Target, a WXG100 family type VII secretion target: MALNPQQYAQLKAFRDLIATTMDRLGQAQSQAALSQTVGDIAPRWDDVDGDFANVLRDVGNSVWTMPFAQVRPTVSAIVGHLGQQLGEVDQELASG

Starting nanobody, numbered sequentially along its chain: EVQLVESGGGLVQAGGSLRLSCVASGITVSTNLLAWYRQPPGNERDWVATIYRDYTSYADSVKGRFTVSRDNAKNTLYLQMNSLEPEDTATYYCWDWNNEIWGQGTLVTVSS

Predicted starting complex, target first:
């Protein structure tokens, strides 16, 4: 089923949020960078996927209680999850 | 009250298999960001695997040999460990990112 222009614009905005989140998380190479990144990005997810927004906050808060080396692989896993989601969204956009 | 309890550890020969369980209370296994970590003797705690929604991810050293899964009805997280090597010897912990809580750990010893 083809998307109308408004549905397409909404899906494109969601796609852009996913891509931005992946890029920002991938660039965070320190505890401070991750904490700041989460502070900037998590609110943008509150109306889109509130459970995910809270997961981001929980991971961001752990940098003060866990070594970054123990947190970083989970950040990479979150990026992988978003990459899978991005692929699904891109496929839907291409069919519209 | 929030609690994670690991079990299933033991002594196993190289090449063998074990399945670890992590039974959760006060935590919804199906919705939380959950992970397995391990601490080899005298070393730091290392990441093993993560499960979130339909996504799983593994450390390179265990990829293809270990599988994380869950049973939502039993509120239990599993780690299936195949083709075990002596380097897999460690105390294995489950971790809930949402509640920032560890289990008590279960010891896996892999003999050569």
């Amino acid at each position: 089923m083809a998307l109308n222009p408004q549905q397409y614009a909404q899906l494109k905005a969601f796609r852009d949020l996913i891509a931005t989140t992946m890029d920002r998380l991938g660039q965070a190479q320190s505890q401070a960078a991750l904490s700041q990144t989460v502070g900037d990005i998590a609110p943008r997810w509150d109306d889109v996927d509130g459970d995910f927004a809270n997961v981001l906050r929980d991971v961001g808060n752990s940098v003060w209680t866990m070594p970054f080396a123990q947190v970083r692989p989970t950040v990479s896993a979150i990026v992988g999850h978003l990459g899978q989601q991005l692929g699904e969204v891109d496929q839907e956009l291409a069919s519209g | 009250e929030v609690q994670l309890v690991e079990s299933g550890g033991g002594l196993v020969q190289a090449g063998g298999s074990l399945r670890l369980s992590c039974v959760a209370s006060g935590i919804t296994v199906s919705t939380n960001l959950l992970a397995w970590y391990r601490q080899p003797p005298g070393n730091e705690r290392d990441w093993v695997a993560t499960i979130y929604r339909d996504y799983t991810s593994y450390a390179d050293s265990v990829k293809g040999r270990f599988t994380v899964s869950r049973d939502n009805a039993k509120n239990t997280l599993y780690l299936q460990m195949n083709s075990l090597e002596p380097e897999d010897t460690a105390t294995y912990y489950c971790w809930d990112w949402n509640n920032e809580i560890w289990g008590q750990g279960t010891l896996v010893t892999v003999s050569s």

Every structure and every effect on binding described here comes from computation, not experiment.

Is L33W/Y52E predicted to raise binding over the starting nanobody?

Result: It isn't; predicted binding falls steeply, and the starting design remains the incumbent, the best so far. Binder L33 in CDR1 rests against target V55 and T74, and binder Y52 in CDR2 against target F52, V55 and H81. The mutant cannot be placed reliably. Tryptophan may crowd this largely nonpolar patch, and glutamate may bury a charge in it.

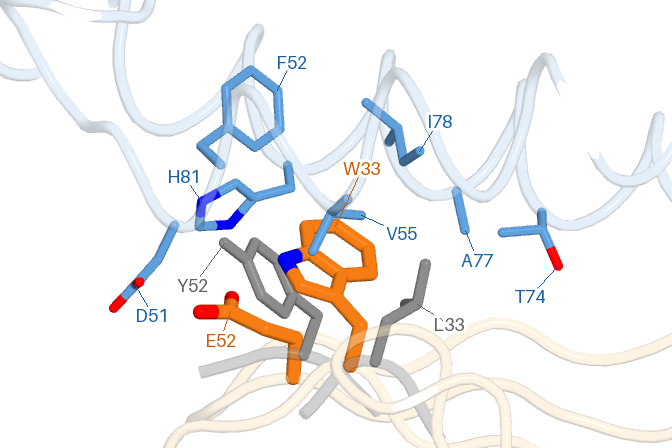
L33W/Y52E near target F52, V55, T74 and H81, with old side chains gray, new ones orange and target residues blue. Here and below, any dashes link polar atoms that lie close in one sampled model; a bond that most other predictions lack is treated as absent in the text.

What happens to modelled affinity when R53F/N98H is introduced?

Result: Modelled affinity falls sharply. Binder R53 forms a salt bridge with target D49, while N98 in CDR3 only grazes target V55 and D58. No dependable complex emerges for this design. Phenylalanine cannot pair with a carboxylate, so losing the bridge is a plausible cause, though the histidine may contribute.

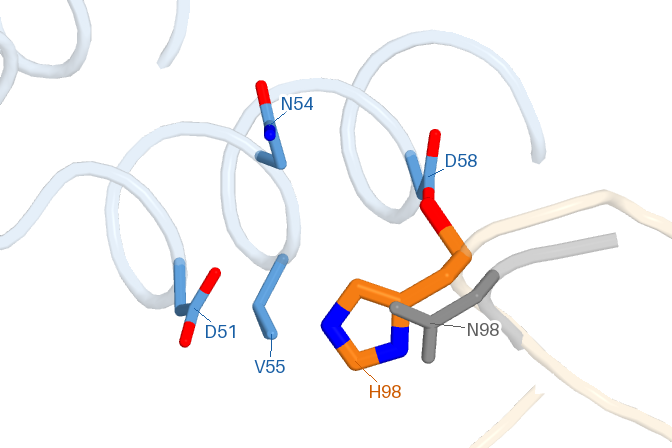
N98H beside target V55 and D58.

Is the D54A/W97Y design expected to bind less well than the incumbent?

Result: Yes, it is expected to bind far less well. Binder W97 in CDR3 lies against target V59, S62, M66, V71 and T74 and hydrogen-bonds to T74, whereas binder D54 merely brushes target Q84. The mutant's placement is uncertain, and the old contacts do not explain so large a loss, since tyrosine is also an aromatic hydrogen-bond donor.

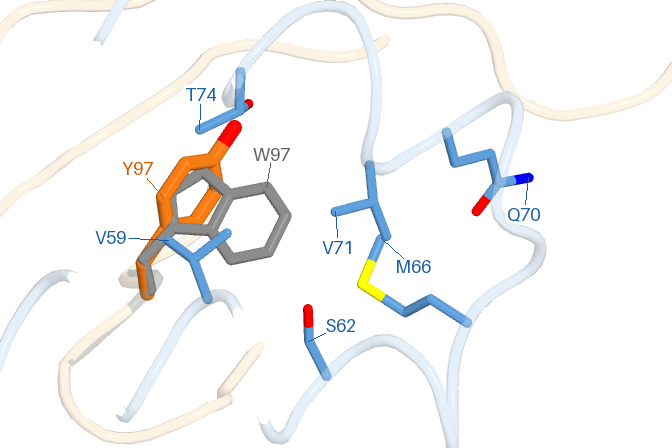
W97Y overlaid on the incumbent's pose, near target V59, S62, M66 and T74.

Is L33D/D54E neutral as far as computed binding goes?

Result: No, it is computed to be highly detrimental. Aspartate puts a charge where binder L33 meets target V55 and T74, and the model finds no convincing arrangement. Stripping water from that carboxylate is probably costly. D54E keeps its charge at the interface edge and looks milder, but its effect is not separated.

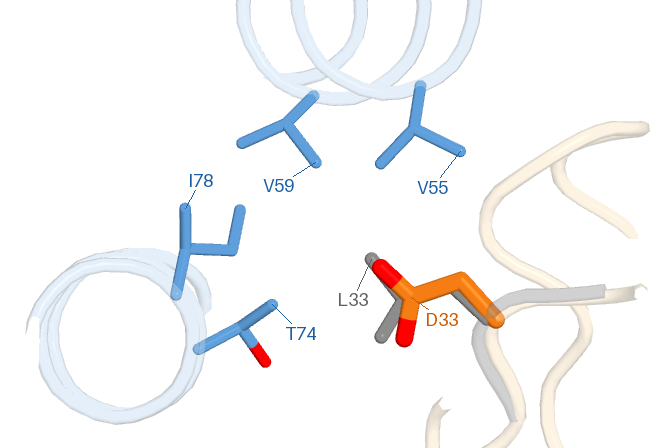
L33D overlaid on the incumbent's pose, near target V55, V59, T74 and I78.

For Y55H/E100I, indicate the direction of any predicted change in binding.

Result: There is no directional change in predicted binding, and neither mutation is kept. Binder H55 retains the tyrosine's contacts with target A77, G80 and H81 and adds a hydrogen bond to Q84. Binder I100 meets target T65, whereas E100 skimmed D58, N61 and S62. Binder W95 also reaches T65, but binder S57 loses target A77, and binder D54 approaches the like-charged target E88. These gains and losses may cancel.

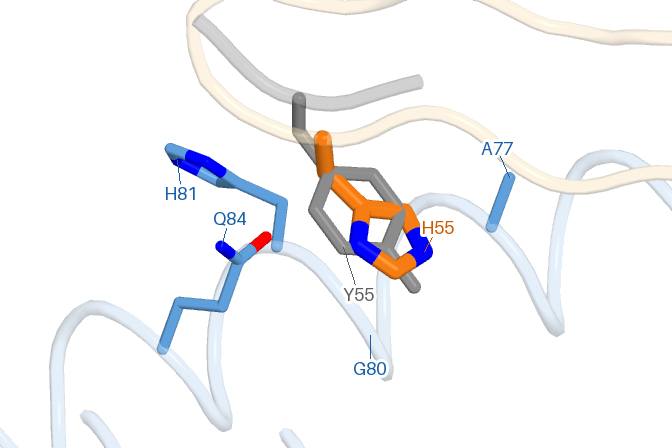
Y55H with target A77, G80, H81 and Q84.

What is the expected affinity change for T50Q/W97D?

Result: A large decrease is expected. Binder T50 sits against the small target A77, and binder W97 covers a broad patch including target V59, M66 and V71. The design has no trustworthy docking geometry. Aspartate probably cannot replace a ring on that nonpolar surface, and glutamine may be too long for its space.

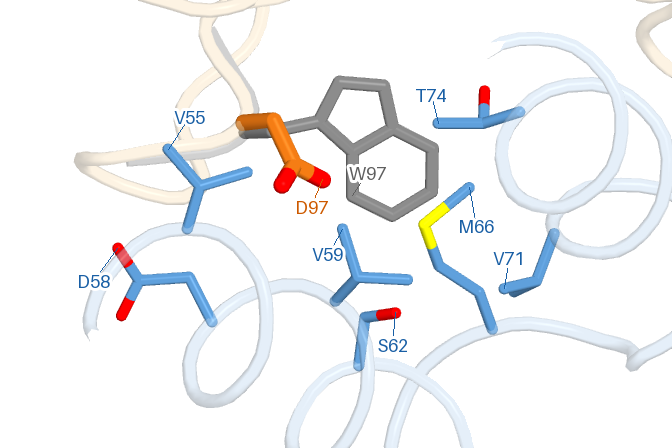
W97D overlaid on the incumbent's pose, near target V59, M66, V71 and T74.

Say whether Y55H/T56I raises predicted binding.

Result: It does; predicted binding improves, and this design becomes the incumbent. Binder H55 again keeps target A77, G80 and H81 and hydrogen-bonds to Q84. Binder position 56 makes no lasting target contact as either threonine or isoleucine, yet binder T50 gains a hydrogen bond to target T74. Since Y55H brought no gain alongside E100I, isoleucine may help indirectly, perhaps by settling CDR2.

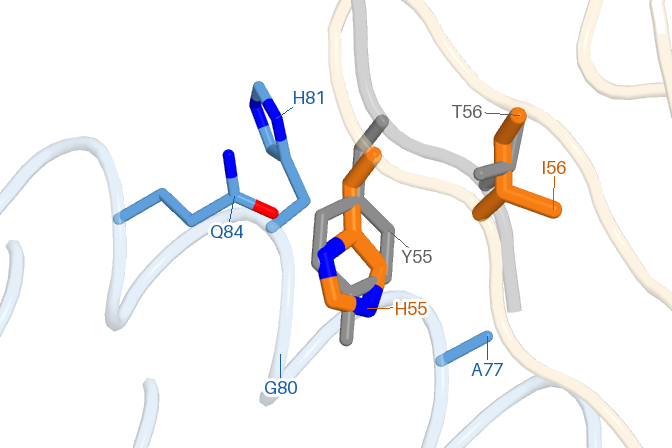
Y55H/T56I with target A77, G80, H81 and Q84.

What happens to computed affinity when W97Y/E100R is introduced?

Result: Computed affinity rises, and both mutations join Y55H/T56I in the incumbent. Binder Y97 keeps target V59, S62 and the hydrogen bond to T74 but gives up M66 and V71, while binder T50 now also presses against T74. Binder R100 only grazes target D58 and N61, though replacing a negative charge with a positive one near D58 may help. Tyrosine is evidently acceptable at 97, which casts suspicion on D54A in the earlier pairing, albeit in a different background.

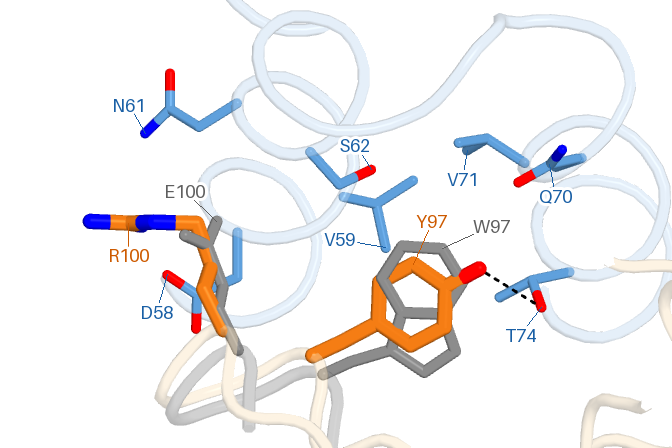
W97Y/E100R among target D58, V59, N61, S62 and T74.

Is the Y52R/Y97R design predicted to bind less well than the incumbent?

Result: Yes, predicted binding is far weaker. The binder loses one ring against target F52, V55 and H81 and another against target V59, S62 and T74, and no reliable complex is found. These helical surfaces probably suit flat aromatic groups better than flexible, charged arginines.

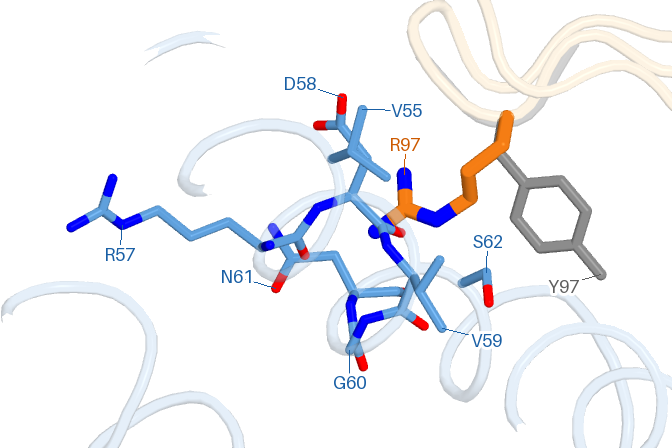
Y97R overlaid on the incumbent's pose, near target D58, V59 and S62.

Is L33F/Y97W a neutral change for modelled binding?

Result: No, it is strongly detrimental to modelled binding. Binder L33 and Y97 both touch target T74 in the incumbent, and enlarging them together leaves the binder without a credible placement. Tryptophan was accommodated at 97 in the starting design, so crowding by phenylalanine at 33, alone or with the tryptophan, is the likelier problem.

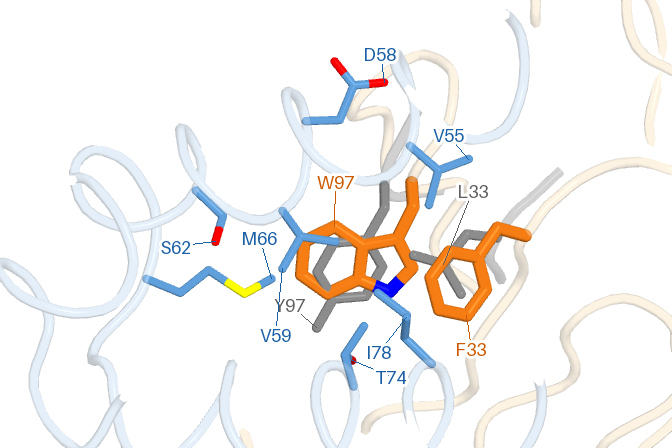
L33F/Y97W near target V55, V59, M66 and T74.

For Y52D/S57R, indicate the direction of any change in expected binding.

Result: Downward: expected binding deteriorates greatly. The binder adopts a different pose. Its residue 52 leaves target F52, V55 and H81 for a salt bridge with R15, and its residue 57 leaves target A77 to lie against L86 and pair with D90. The new salt bridges apparently do not make up for the original packing.

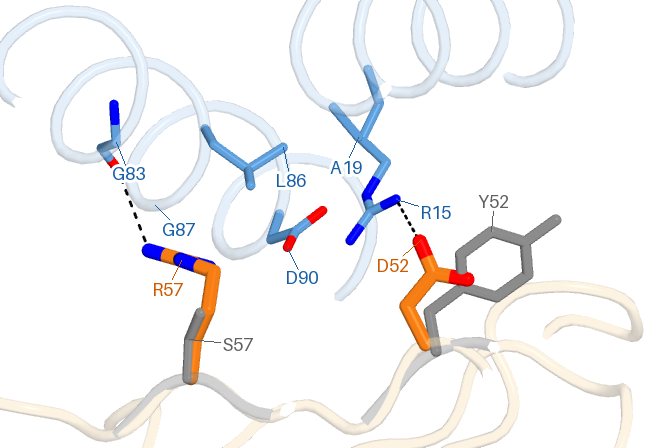
Y52D/S57R near target R15, L86 and D90, with the incumbent overlaid on the mutant's pose.

What is the expected affinity change for D54E/H55Y?

Result: None to speak of is expected, so the incumbent stays. Binder Y55 covers target A77, G80, H81 and Q84 as histidine did, but without the hydrogen bond to Q84. Binder E54 loses the aspartate's glancing contact with that same residue. Neither interaction appears essential, and the tolerance of D54E points to L33D as the main liability in their earlier pairing.

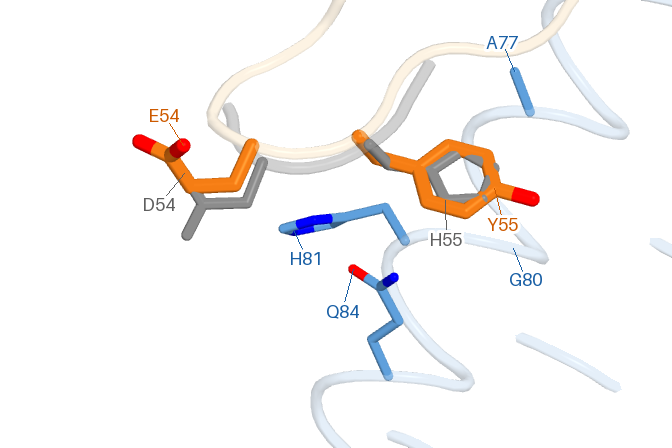
D54E/H55Y with target A77, G80, H81 and Q84.

Say whether H55Y/Y97F raises computed binding.

Result: It does; computed binding strengthens, and this design, which retains I56 and R100, becomes the incumbent. Binder F97 still lies against target V59, S62 and T74, and binder Y55 against target A77, G80, H81 and Q84, although both positions lose their hydrogen bonds. Binder R100 now rests on target N61. Because H55Y was neutral alongside D54E, Y97F is the likelier contributor, perhaps because it avoids burying a hydroxyl.

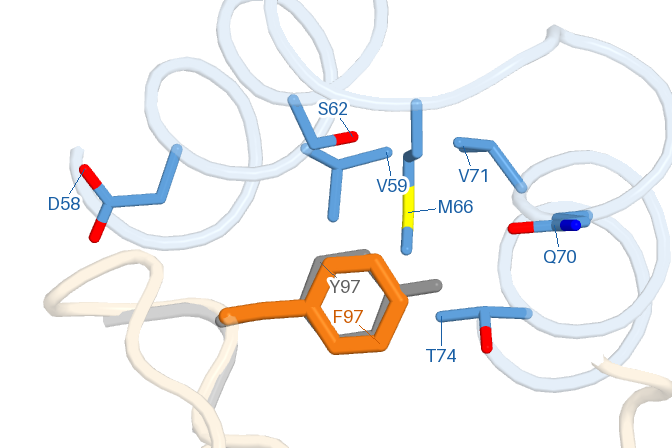
Y97F among target V59, S62, M66 and T74.

What happens to predicted affinity when W95V/R100T is introduced?

Result: Predicted affinity falls. Valine at binder 95 no longer reaches target M66, and threonine at binder 100 trades target N61 for a faint touch on T65. Binder Y37 and F97 pick up M66, and Y37 hydrogen-bonds to target T74. However, binder R45 loses its backbone hydrogen bond to target Q70, and binder T50 and F97 lose their packing against target T74 and V59, respectively. The larger side chains may help keep the interface seated.

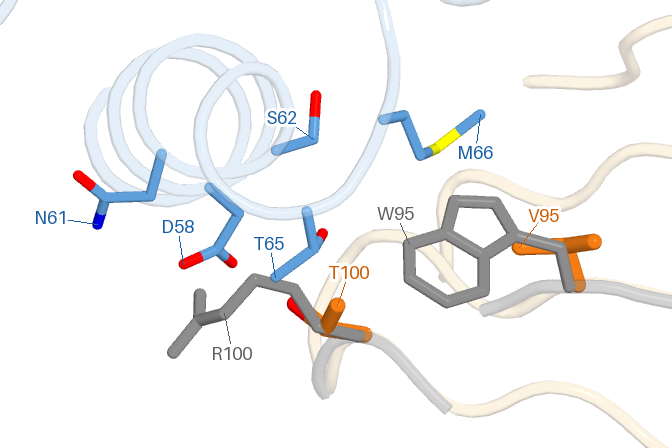
W95V/R100T near target N61, T65 and M66.

Is the Y52H/Y55E design expected to bind less well than the incumbent?

Result: Yes, expected binding is much poorer. Binder H52 keeps only target V55, and binder E55 only target H81. Binder L33 also comes away from target V55 and T74, and binder T50 stops packing against T74. A new salt bridge from binder R53 to target D51 and a hydrogen bond from binder N98 to target D58 seem to be poor compensation for the surface the tyrosines covered.

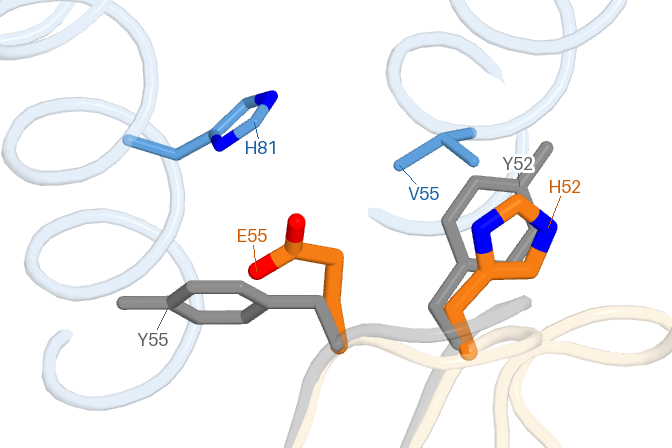
Y52H/Y55E near target V55 and H81, with the incumbent overlaid on the mutant's pose.

Is Y55Q/F97H neutral as far as predicted binding goes?

Result: No, it is predicted to be very detrimental. Binder H97 hydrogen-bonds to target S62 and T74 but loses V59, and binder Q55 keeps target A77, G80 and H81 but loses Q84. Binder D54 gains a hydrogen bond to target H81, while binder Y37 no longer packs against target Q70. Added polar bonds again appear to be worth less than the packing they replace.

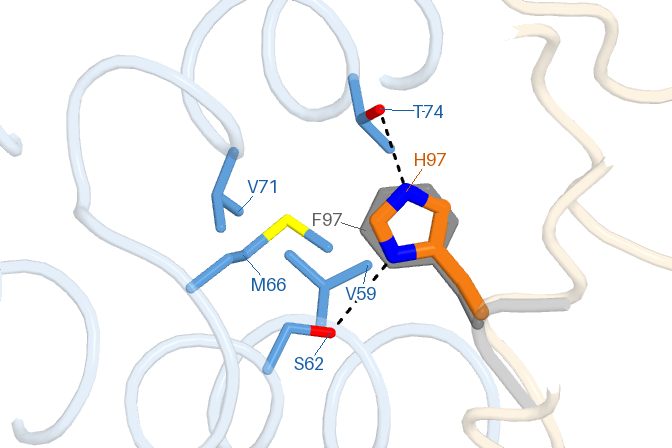
F97H among target V59, S62 and T74.

What is the expected affinity change for T50V/Y52F?

Result: A decrease is expected, and the incumbent stands. Each mutation removes a hydroxyl. Binder V50 cannot hydrogen-bond to target T74 and scarcely reaches T74 or A77, while the binder's new F52 holds target V55 but loses target F52 and H81. Binder L33 and R53 lose target T74 and H81, respectively. New hydrogen bonds from binder W47 to T74 and from binder Y55 to the target backbone do not appear to compensate. Either hydroxyl may help position CDR2.

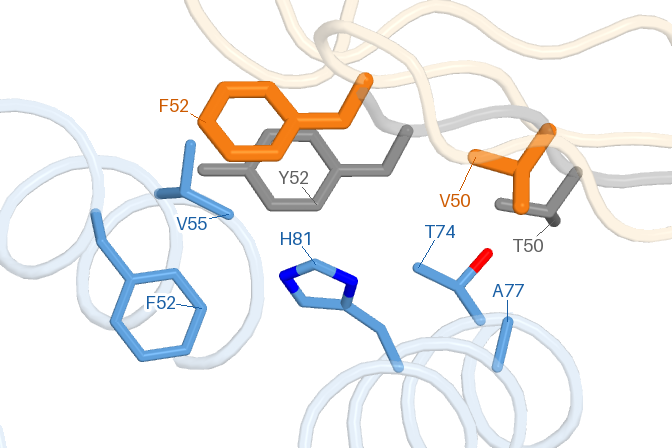
T50V/Y52F near target F52, V55, T74, A77 and H81.

The best design overall carries T56I/W97F/E100R and is predicted to bind far better than the starting nanobody: EVQLVESGGGLVQAGGSLRLSCVASGITVSTNLLAWYRQPPGNERDWVATIYRDYISYADSVKGRFTVSRDNAKNTLYLQMNSLEPEDTATYYCWDFNNRIWGQGTLVTVSS

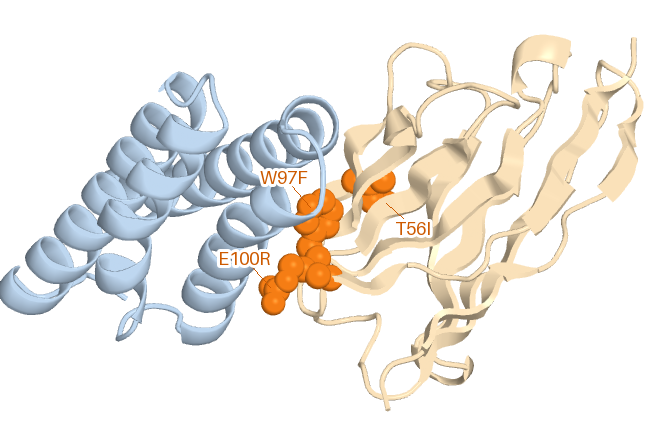
The final complex, with the target pale blue, the binder pale orange and the side chains of T56I/W97F/E100R as orange spheres.

The predictions favor a binder that covers this target's helices with aromatic and nonpolar side chains. They prefer tyrosine at binder 52 against target F52, V55 and H81, and a ring at binder 97, apparently best as phenylalanine, against target V59, S62 and T74. Binder 55 accepts tyrosine or histidine over target A77, G80, H81 and Q84. Leucine at binder 33 and threonine at binder 50 fit around target T74, and every design replacing either fares worse.

Around this core, the favored design keeps binder W95 and W102 on target M66, binder Y37 and R45 on target Q70, binder W47 on target P73, and binder R53 paired with target D49. Isoleucine at binder 56 and arginine at binder 100 accompany predicted gains, though mutations made in pairs leave individual credit uncertain.

The predictions disfavor charged residues at binder 33, 52 and 97, bulky rings at 33, and shrinking 95 and 100 together. They also argue against giving up aromatic packing in exchange for extra hydrogen bonds or salt bridges.